# Shaping a nanobody against ferrous iron transport protein A

The target was ferrous iron transport protein A from Alphaproteobacteria, a small protein associated with bacterial iron uptake.

Target sequence, possibly a single domain: MMNRRHSADKALPLALAGEGEHVRIHGLKGGKGLTRRLMDLGLALGSEVRIIQRRPGGAMIVARGNLRVALGAGMAQKVMVTISPPEKPRDDEMLANGAAA

The starting binder was a nanobody of 118 residues: EVQLVESGGGLVQPGGSLRLSCAASGYTVSDANTGWYRQAPGKGREFVAAIFWNGNTLYADSVKGRFTISRDNSKNTVYLQMNSLRAEDTAVYYCAAVDLVGSHGRYWGQGTQVTVSS

In silico complex, binder last:
């Protein structure tokens, strides 16, 4: 759905995003140690990543270009992101023209 | 098949309370991360509260201290207790979940209306 959203979604924890979603790192709910650790992994604020795989227990693998990064569940709960639409929006099927009836 | 059904919305005066429920089927709520979101007319959907698989919780600053998220595993349901409601809390409230064991997509409920007015 390439929807006409009146406003962008606000940030949510990365742990609440699903596999296949594209997100942008918006903020961190942690101290300098978490910030440093994310920067060391190539995931600075503003980075866009795609969730490649979620694993049991809340861990996940994300991709930034060709880089793949494993994140533990605790980190995923503290990283705040905004959902970026991929080429096709997700949503609620409100497509007008070009949608099935 | 995963389904989430919200209930408990309604009309309430400022300062009042409501308890929303998000009943899940097709997965186990203790194996998932669940969030509550809300959308006021003309605005984007915003995060309200989360309960993670391990029981940790997180709240948006605008609701911290007034709202409490919880779950009851025996009923496979996540709750949002909303106290000290304000007109600004008027919105459609949605729950959404990411099942960490089965499918890993994010699934949404249909929403329940909360209206706070005198």
């Amino acid at each position: 759905m390439m929807n006409r959203r009146h406003s962008a979604d606000k940030a949510l924890p990365l742990a609440l995003a699903g596999e296949g979603e594209h997100v942008r790192i918006h903020g961190l709910k942690g101290g300098k140690g978490l910030t440093r650790r994310l920067m060391d992994l190539g995931l600075a604020l503003g980075s866009e990543v795609r969730i490649i795989q979620r694993r049991p227990g809340g861990a996940m693998i994300v991709a930034r270009g060709n880089l793949r990064v494993a994140l533990g569940a605790g980190m995923a709960q503290k990283v705040m992101v905004t959902i970026s639409p991929p080429e096709k929006p997700r949503d609620d099927e409100m497509l007008a023209n070009g949608a099935a009836a | 098949e995963v389904q989430l059904v919200e209930s408990g919305g309604g009309l309430v005066q400022p300062g009042g309370s409501l308890r929303l429920s998000c009943a899940a089927s097709g997965y186990t709520v203790s194996d998932a991360n669940t969030g509550w979101y809300r959308q006021a007319p003309g605005k984007g959907r915003e995060f309200v509260a989360a309960i993670f698989w391990n029981g940790n919780t997180l709240y948006a600053d605008s609701v911290k201290g007034r709202f409490t998220i919880s779950r009851d595993n025996s009923k496979n349901t996540v709750y949002l207790q909303m106290n000290s409601l304000r007109a600004e809390d008027t919105a459609v409230y949605y729950c959404a979940a990411v099942d960490l064991v089965g499918s890993h997509g994010r699934y949404w409920g249909q929403g329940t209306q909360v209206t706070v007015s005198s």

Both chains are numbered sequentially, without an antibody numbering scheme. All structures and binding effects here came from computation, not experiment.

The site centred on the target's Leu12, Pro13, Ala15 and Leu16, a nonpolar stretch running from a loop into a helix. Around it lay the target's charged Lys10, Glu19, Glu21, Lys29 and Arg54, and its polar Gln77. The nanobody covered the centre with framework residues Tyr37 and Phe47 and CDR2 residues Ala50 and Phe52, while CDR3 reached toward Glu19, Glu21 and Arg54.

Each step made substitutions in the running best, initially the starting design, and was judged against it.

## 1. Leu100Ser

Leu100Ser was predicted to be neutral and was not kept. In CDR3, the leucine had rested against the target's Gly58, whereas serine only grazed Arg55 and Pro56. The binder's Ala50 also lost its packing with Leu16, and His104 with Arg54. The leucine's contact apparently contributed little.

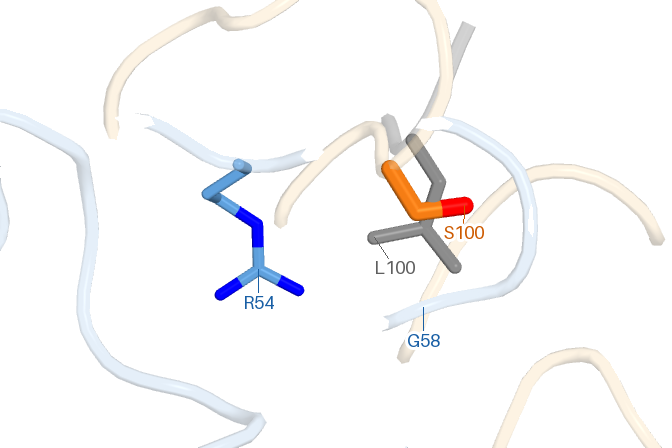
Leu100Ser near the target's Arg54 and Gly58, with the old side chain gray, the new one orange and target residues blue. Each close-up shows one of several predicted models, with close polar atoms joined by dashes; only those that persist from model to model count as bonds in the text.

## 2. Arg106Leu

With Arg106Leu, predicted affinity fell sharply. This CDR3 arginine had formed a salt bridge with the target's Glu21 and lain against Ile83. Leucine could offer nonpolar surface but no charge, and the variant could not be placed reliably on the target. The salt bridge was probably an anchor, and the arginine stayed.

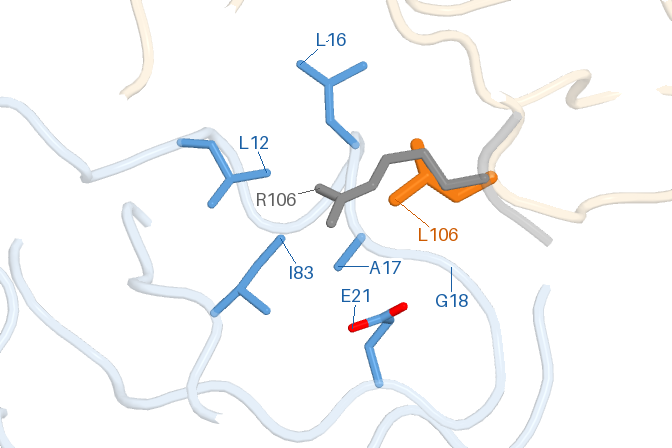
Arg106Leu with the target's Leu16, Glu21 and Ile83.

## 3. Asn56Ser + Val98Ala

Asn56Ser + Val98Ala ranked far worse and was discarded. Asn56 in CDR2 had hydrogen-bonded to the target's Gln77, and Val98 in CDR3 had packed against Leu16 and Arg54. No dependable complex emerged. Shortening these side chains may have broken the hydrogen bond or left a gap, but their effects could not be separated.

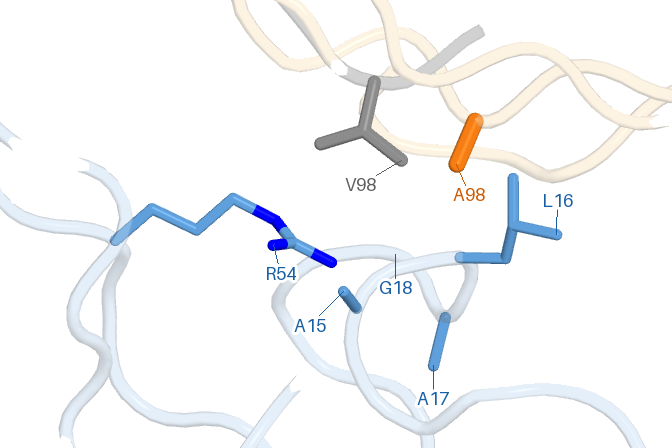
Val98Ala beside the target's Leu16, Gly18 and Arg54.

## 4. Leu100Lys

Leu100Lys left predicted affinity about the same, so the running best stood. Lysine gave up the Gly58 contact and brushed the target's Arg54 and Arg55. The binder's Asp99 gained a backbone hydrogen bond to Arg54, while His104 lost packing with Glu19 and Arg54, and Arg106 with Ile83. That both serine and lysine were tolerated suggested a permissive position.

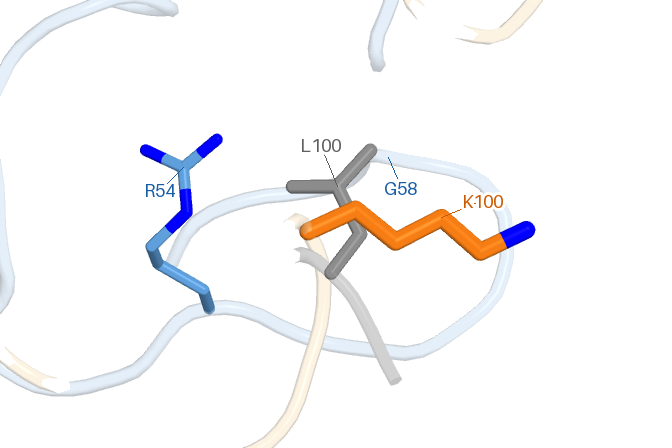
Leu100Lys near the target's Arg54 and Gly58.

## 5. Gly105Pro

Gly105Pro was much less likely to bind, by the model, and was dropped. The CDR3 glycine had made only glancing contact with the target's Gly18 and Glu19, yet the variant's binding geometry was uncertain. Proline restricts the backbone, so it may have distorted the loop between His104, which bonded to Glu19, and Arg106, which paired with Glu21.

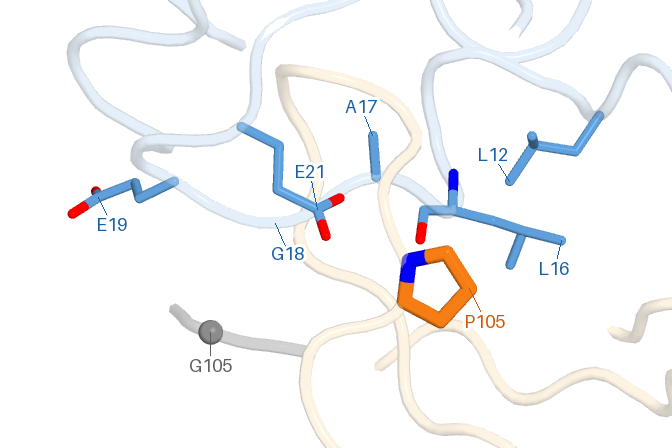
Gly105Pro overlaid on the earlier pose, beside the target's Gly18, Glu19 and Glu21.

## 6. Trp53Ser

Trp53Ser ranked better and became the running best. The CDR2 tryptophan had packed against the target's Gly57 and hydrogen-bonded to its backbone, while serine made no persistent contact. The contacts did not explain the gain, although a bulky ring may have been awkward to fit beside this target loop.

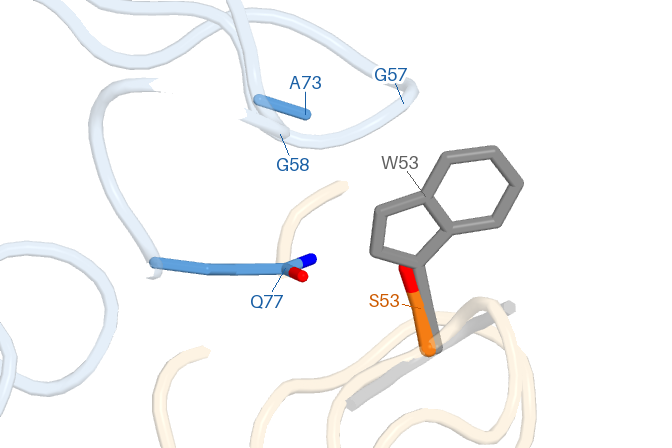
Trp53Ser near the target's Gly57, Gly58 and Gln77.

## 7. Phe52Arg + Leu100Tyr + Ser103His

Phe52Arg + Leu100Tyr + Ser103His was predicted to be strongly deleterious and was set aside. Phe52 had sat against the target's Pro13, Ala15, Leu16 and Gln77, while Leu100 met Gly58 and Ser103 skimmed Glu19. The variant found no convincing position. Putting a charge on the nonpolar centre was a plausible cause, though it was not tested alone.

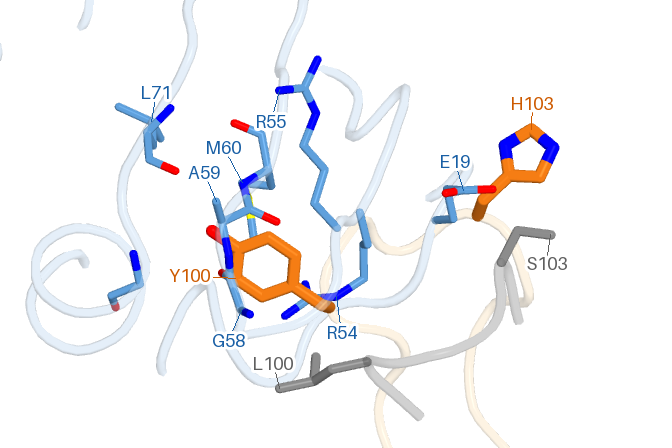
Leu100Tyr and Ser103His overlaid on the earlier pose, near the target's Glu19, Arg54 and Gly58.

## 8. Gly35Phe + Val98Tyr + Leu100Gln

Predicted affinity dropped steeply with Gly35Phe + Val98Tyr + Leu100Gln, and none was retained. Gly35 in CDR1 had lain just within reach of the target's Leu16, Val98 against Leu16 and Arg54, and Leu100 against Gly58. The new contacts could not be established. The added aromatic rings may have crowded Leu16, whereas position 100 had already accepted polar residues.

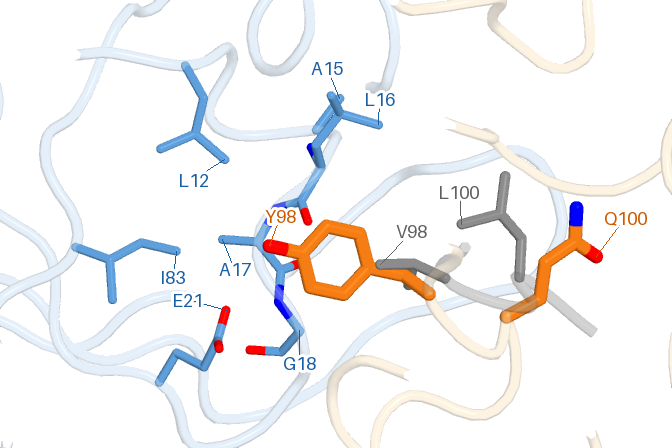
Val98Tyr and Leu100Gln overlaid on the earlier pose, with the target's Ala15, Leu16 and Gly18.

## 9. Asn33Tyr + Leu58Phe

Asn33Tyr + Leu58Phe ranked much worse, leaving the running best unchanged. Asn33 in CDR1 had hydrogen-bonded to the backbone of the target's Ala15, and Leu58 in CDR2 had packed against Pro13, Lys29 and Met80. No trustworthy arrangement resulted. Either ring could have been too large, and tyrosine could also have cost the hydrogen bond.

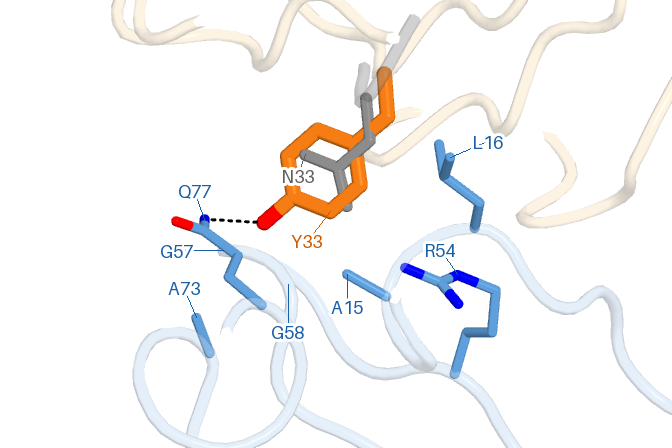
Asn33Tyr among the target's Ala15, Leu16 and Arg54.

## 10. Asn33Met + Gly105Asn

Asn33Met + Gly105Asn was expected to reduce affinity greatly and was not adopted. Methionine removed the amide that had bonded to the target's Ala15, and asparagine added a side chain near Gly18 and Glu19. The complex was again poorly defined. Position 33 may have preferred a short polar residue, but the second substitution left that uncertain.

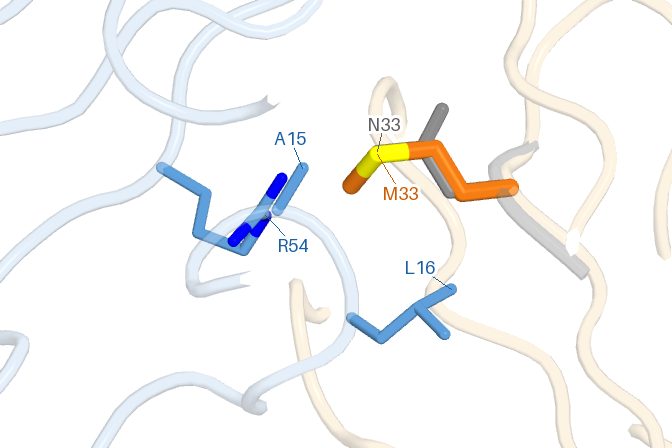
Asn33Met overlaid on the earlier pose, beside the target's Ala15, Leu16 and Arg54.

## 11. Leu58Asp + Leu100Phe

Leu58Asp + Leu100Phe was predicted to be beneficial and became the running best. Asp58 gave up the leucine's packing with the target's Pro13 and Met80, but stayed against Lys29 and formed a salt bridge with it. Phe100 only brushed Arg54, Arg55 and Gly58. The nanobody also shifted, bringing its Arg106 against Leu16. The new charge pair was an attractive explanation, though neither substitution was isolated.

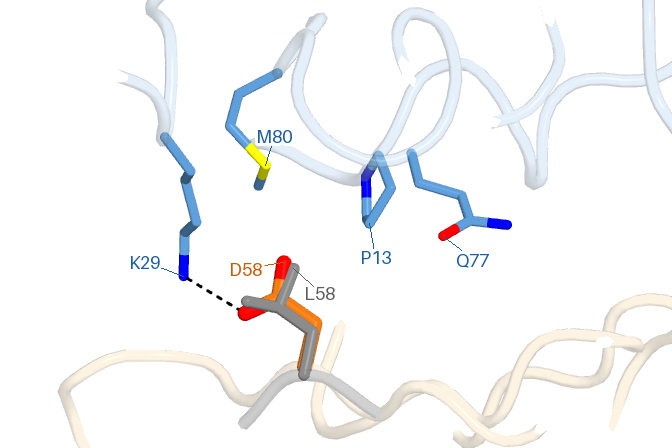
Leu58Asp with the target's Pro13, Lys29 and Met80.

## 12. Gly35Ser + Phe52Tyr + Tyr59Arg

Gly35Ser + Phe52Tyr + Tyr59Arg ranked far worse and was abandoned, with no reliable placement on the target. Gly35 had been close to the target's Leu16, Phe52 on the nonpolar centre, and Tyr59 in CDR2 at the edge of Lys29. Added hydroxyls may have fitted the centre poorly, or arginine may have repelled Lys29.

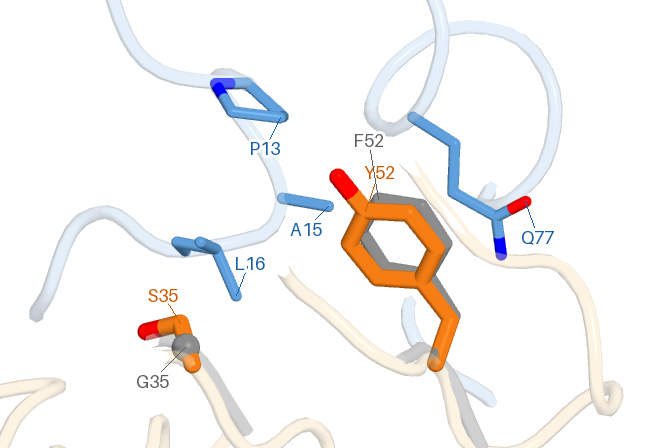
Phe52Tyr and Gly35Ser overlaid on the earlier pose, with the target's Pro13, Ala15, Leu16 and Gln77.

## 13. His104Gly

Predicted affinity rose with His104Gly, which was carried forward. By this stage the histidine only grazed the target's Glu19, and glycine restored the backbone-to-backbone hydrogen bond seen in the starting design. The binder's Val98 gained packing with Gly18 and Phe100 with Gly57, while Arg106 left Leu16. Glycine's small size and flexibility probably let CDR3 settle closer.

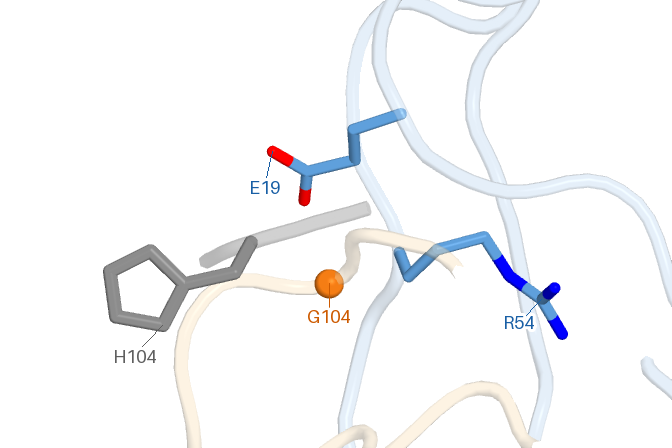
His104Gly beside the target's Glu19 and Arg54.

## 14. Asn33Asp + Phe100Leu + Gly105Lys

Asn33Asp + Phe100Leu + Gly105Lys was expected to enhance affinity and became the running best. Asp33 traded the hydrogen bond to the target's Ala15 for packing there and a salt bridge with Arg54. Leu100 kept the phenylalanine's contacts with Arg54 and Gly58 but lost Gly57. Lys105, like the glycine, hardly met Gly18 and Glu19.

Elsewhere, the binder's Glu46 formed a salt bridge with Lys10, and Val101 packed against Pro56. Improved charge pairing may have driven the gain, but the credit belonged to the set.

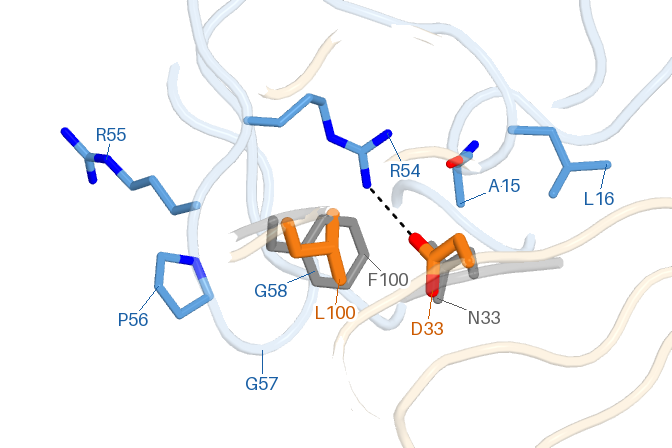
Phe100Leu and Asn33Asp with the target's Ala15, Arg54, Gly57 and Gly58.

## 15. Asp33Lys

Asp33Lys made binding far less likely, by the model, and the aspartate was retained. Asp33 had rested on the target's Ala15 and paired with Arg54, while the lysine variant had no well-defined binding mode. A longer, positive side chain would lose that salt bridge and could repel the arginine. This single substitution supported a preference for short polar or acidic residues here.

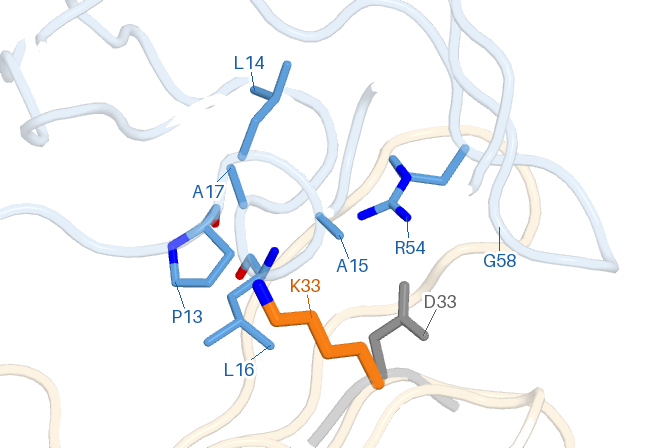
Asp33Lys overlaid on the earlier pose, near the target's Ala15, Leu16 and Arg54.

## 16. Ala50His + Ser53Thr

Ala50His + Ser53Thr ranked much worse and was not kept. Ala50 had packed against the target's Leu16, while Ser53 lay at the fringe of Gly57 and Gly58. The variant could not be positioned with confidence. Crowding of Leu16 by histidine seemed the likelier cause, but threonine was not ruled out.

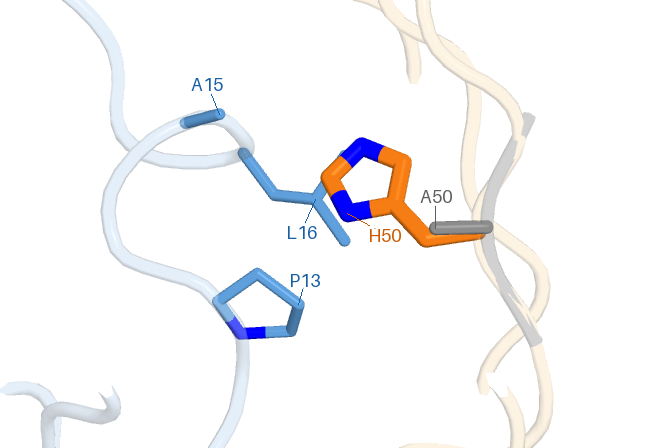
Ala50His overlaid on the earlier pose, beside the target's Pro13, Ala15 and Leu16.

## The resulting design

The overall best came from step 14 and carried Asn33Asp + Trp53Ser + Leu58Asp + His104Gly + Gly105Lys. It ranked far better than the start, and its interface was predicted with confidence.

Final sequence: EVQLVESGGGLVQPGGSLRLSCAASGYTVSDADTGWYRQAPGKGREFVAAIFSNGNTDYADSVKGRFTISRDNSKNTVYLQMNSLRAEDTAVYYCAAVDLVGSGKRYWGQGTQVTVSS

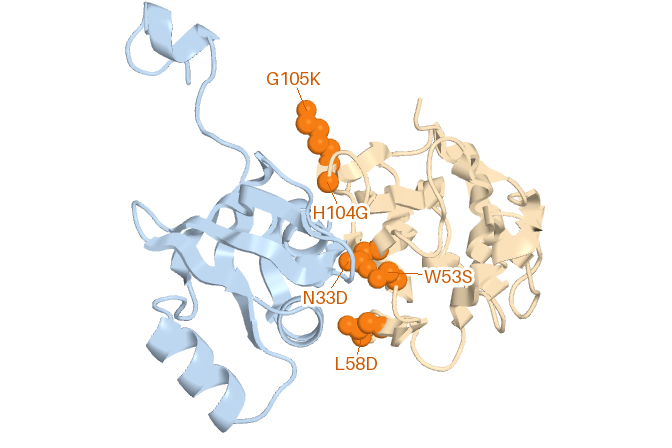
The whole final complex, with the target pale blue, the binder pale orange and side chains differing from the start as orange spheres.

## What this target wants from a binder

The predictions favored a close, nonpolar cover for the target's Leu12, Pro13, Ala15 and Leu16, supplied by the binder's Tyr37, Phe47, Ala50, Phe52 and Val98. Around it they favored complementary charges: binder Arg106 with target Glu21, Asp33 with Arg54, Asp58 with Lys29, and Glu46 with Lys10. Single substitutions supported the first two pairs most directly.

The binder's Asn56 supplied a hydrogen bond to Gln77. Small residues were preferred at binder positions 53 and 104, with Gly104 bonding to the backbone of Glu19, while position 100 accepted varied side chains.

The predictions argued against leucine in place of Arg106, lysine at position 33 and proline at 105. Added bulk or polarity around the target's Leu16 also looked risky, though that evidence came only from combined substitutions.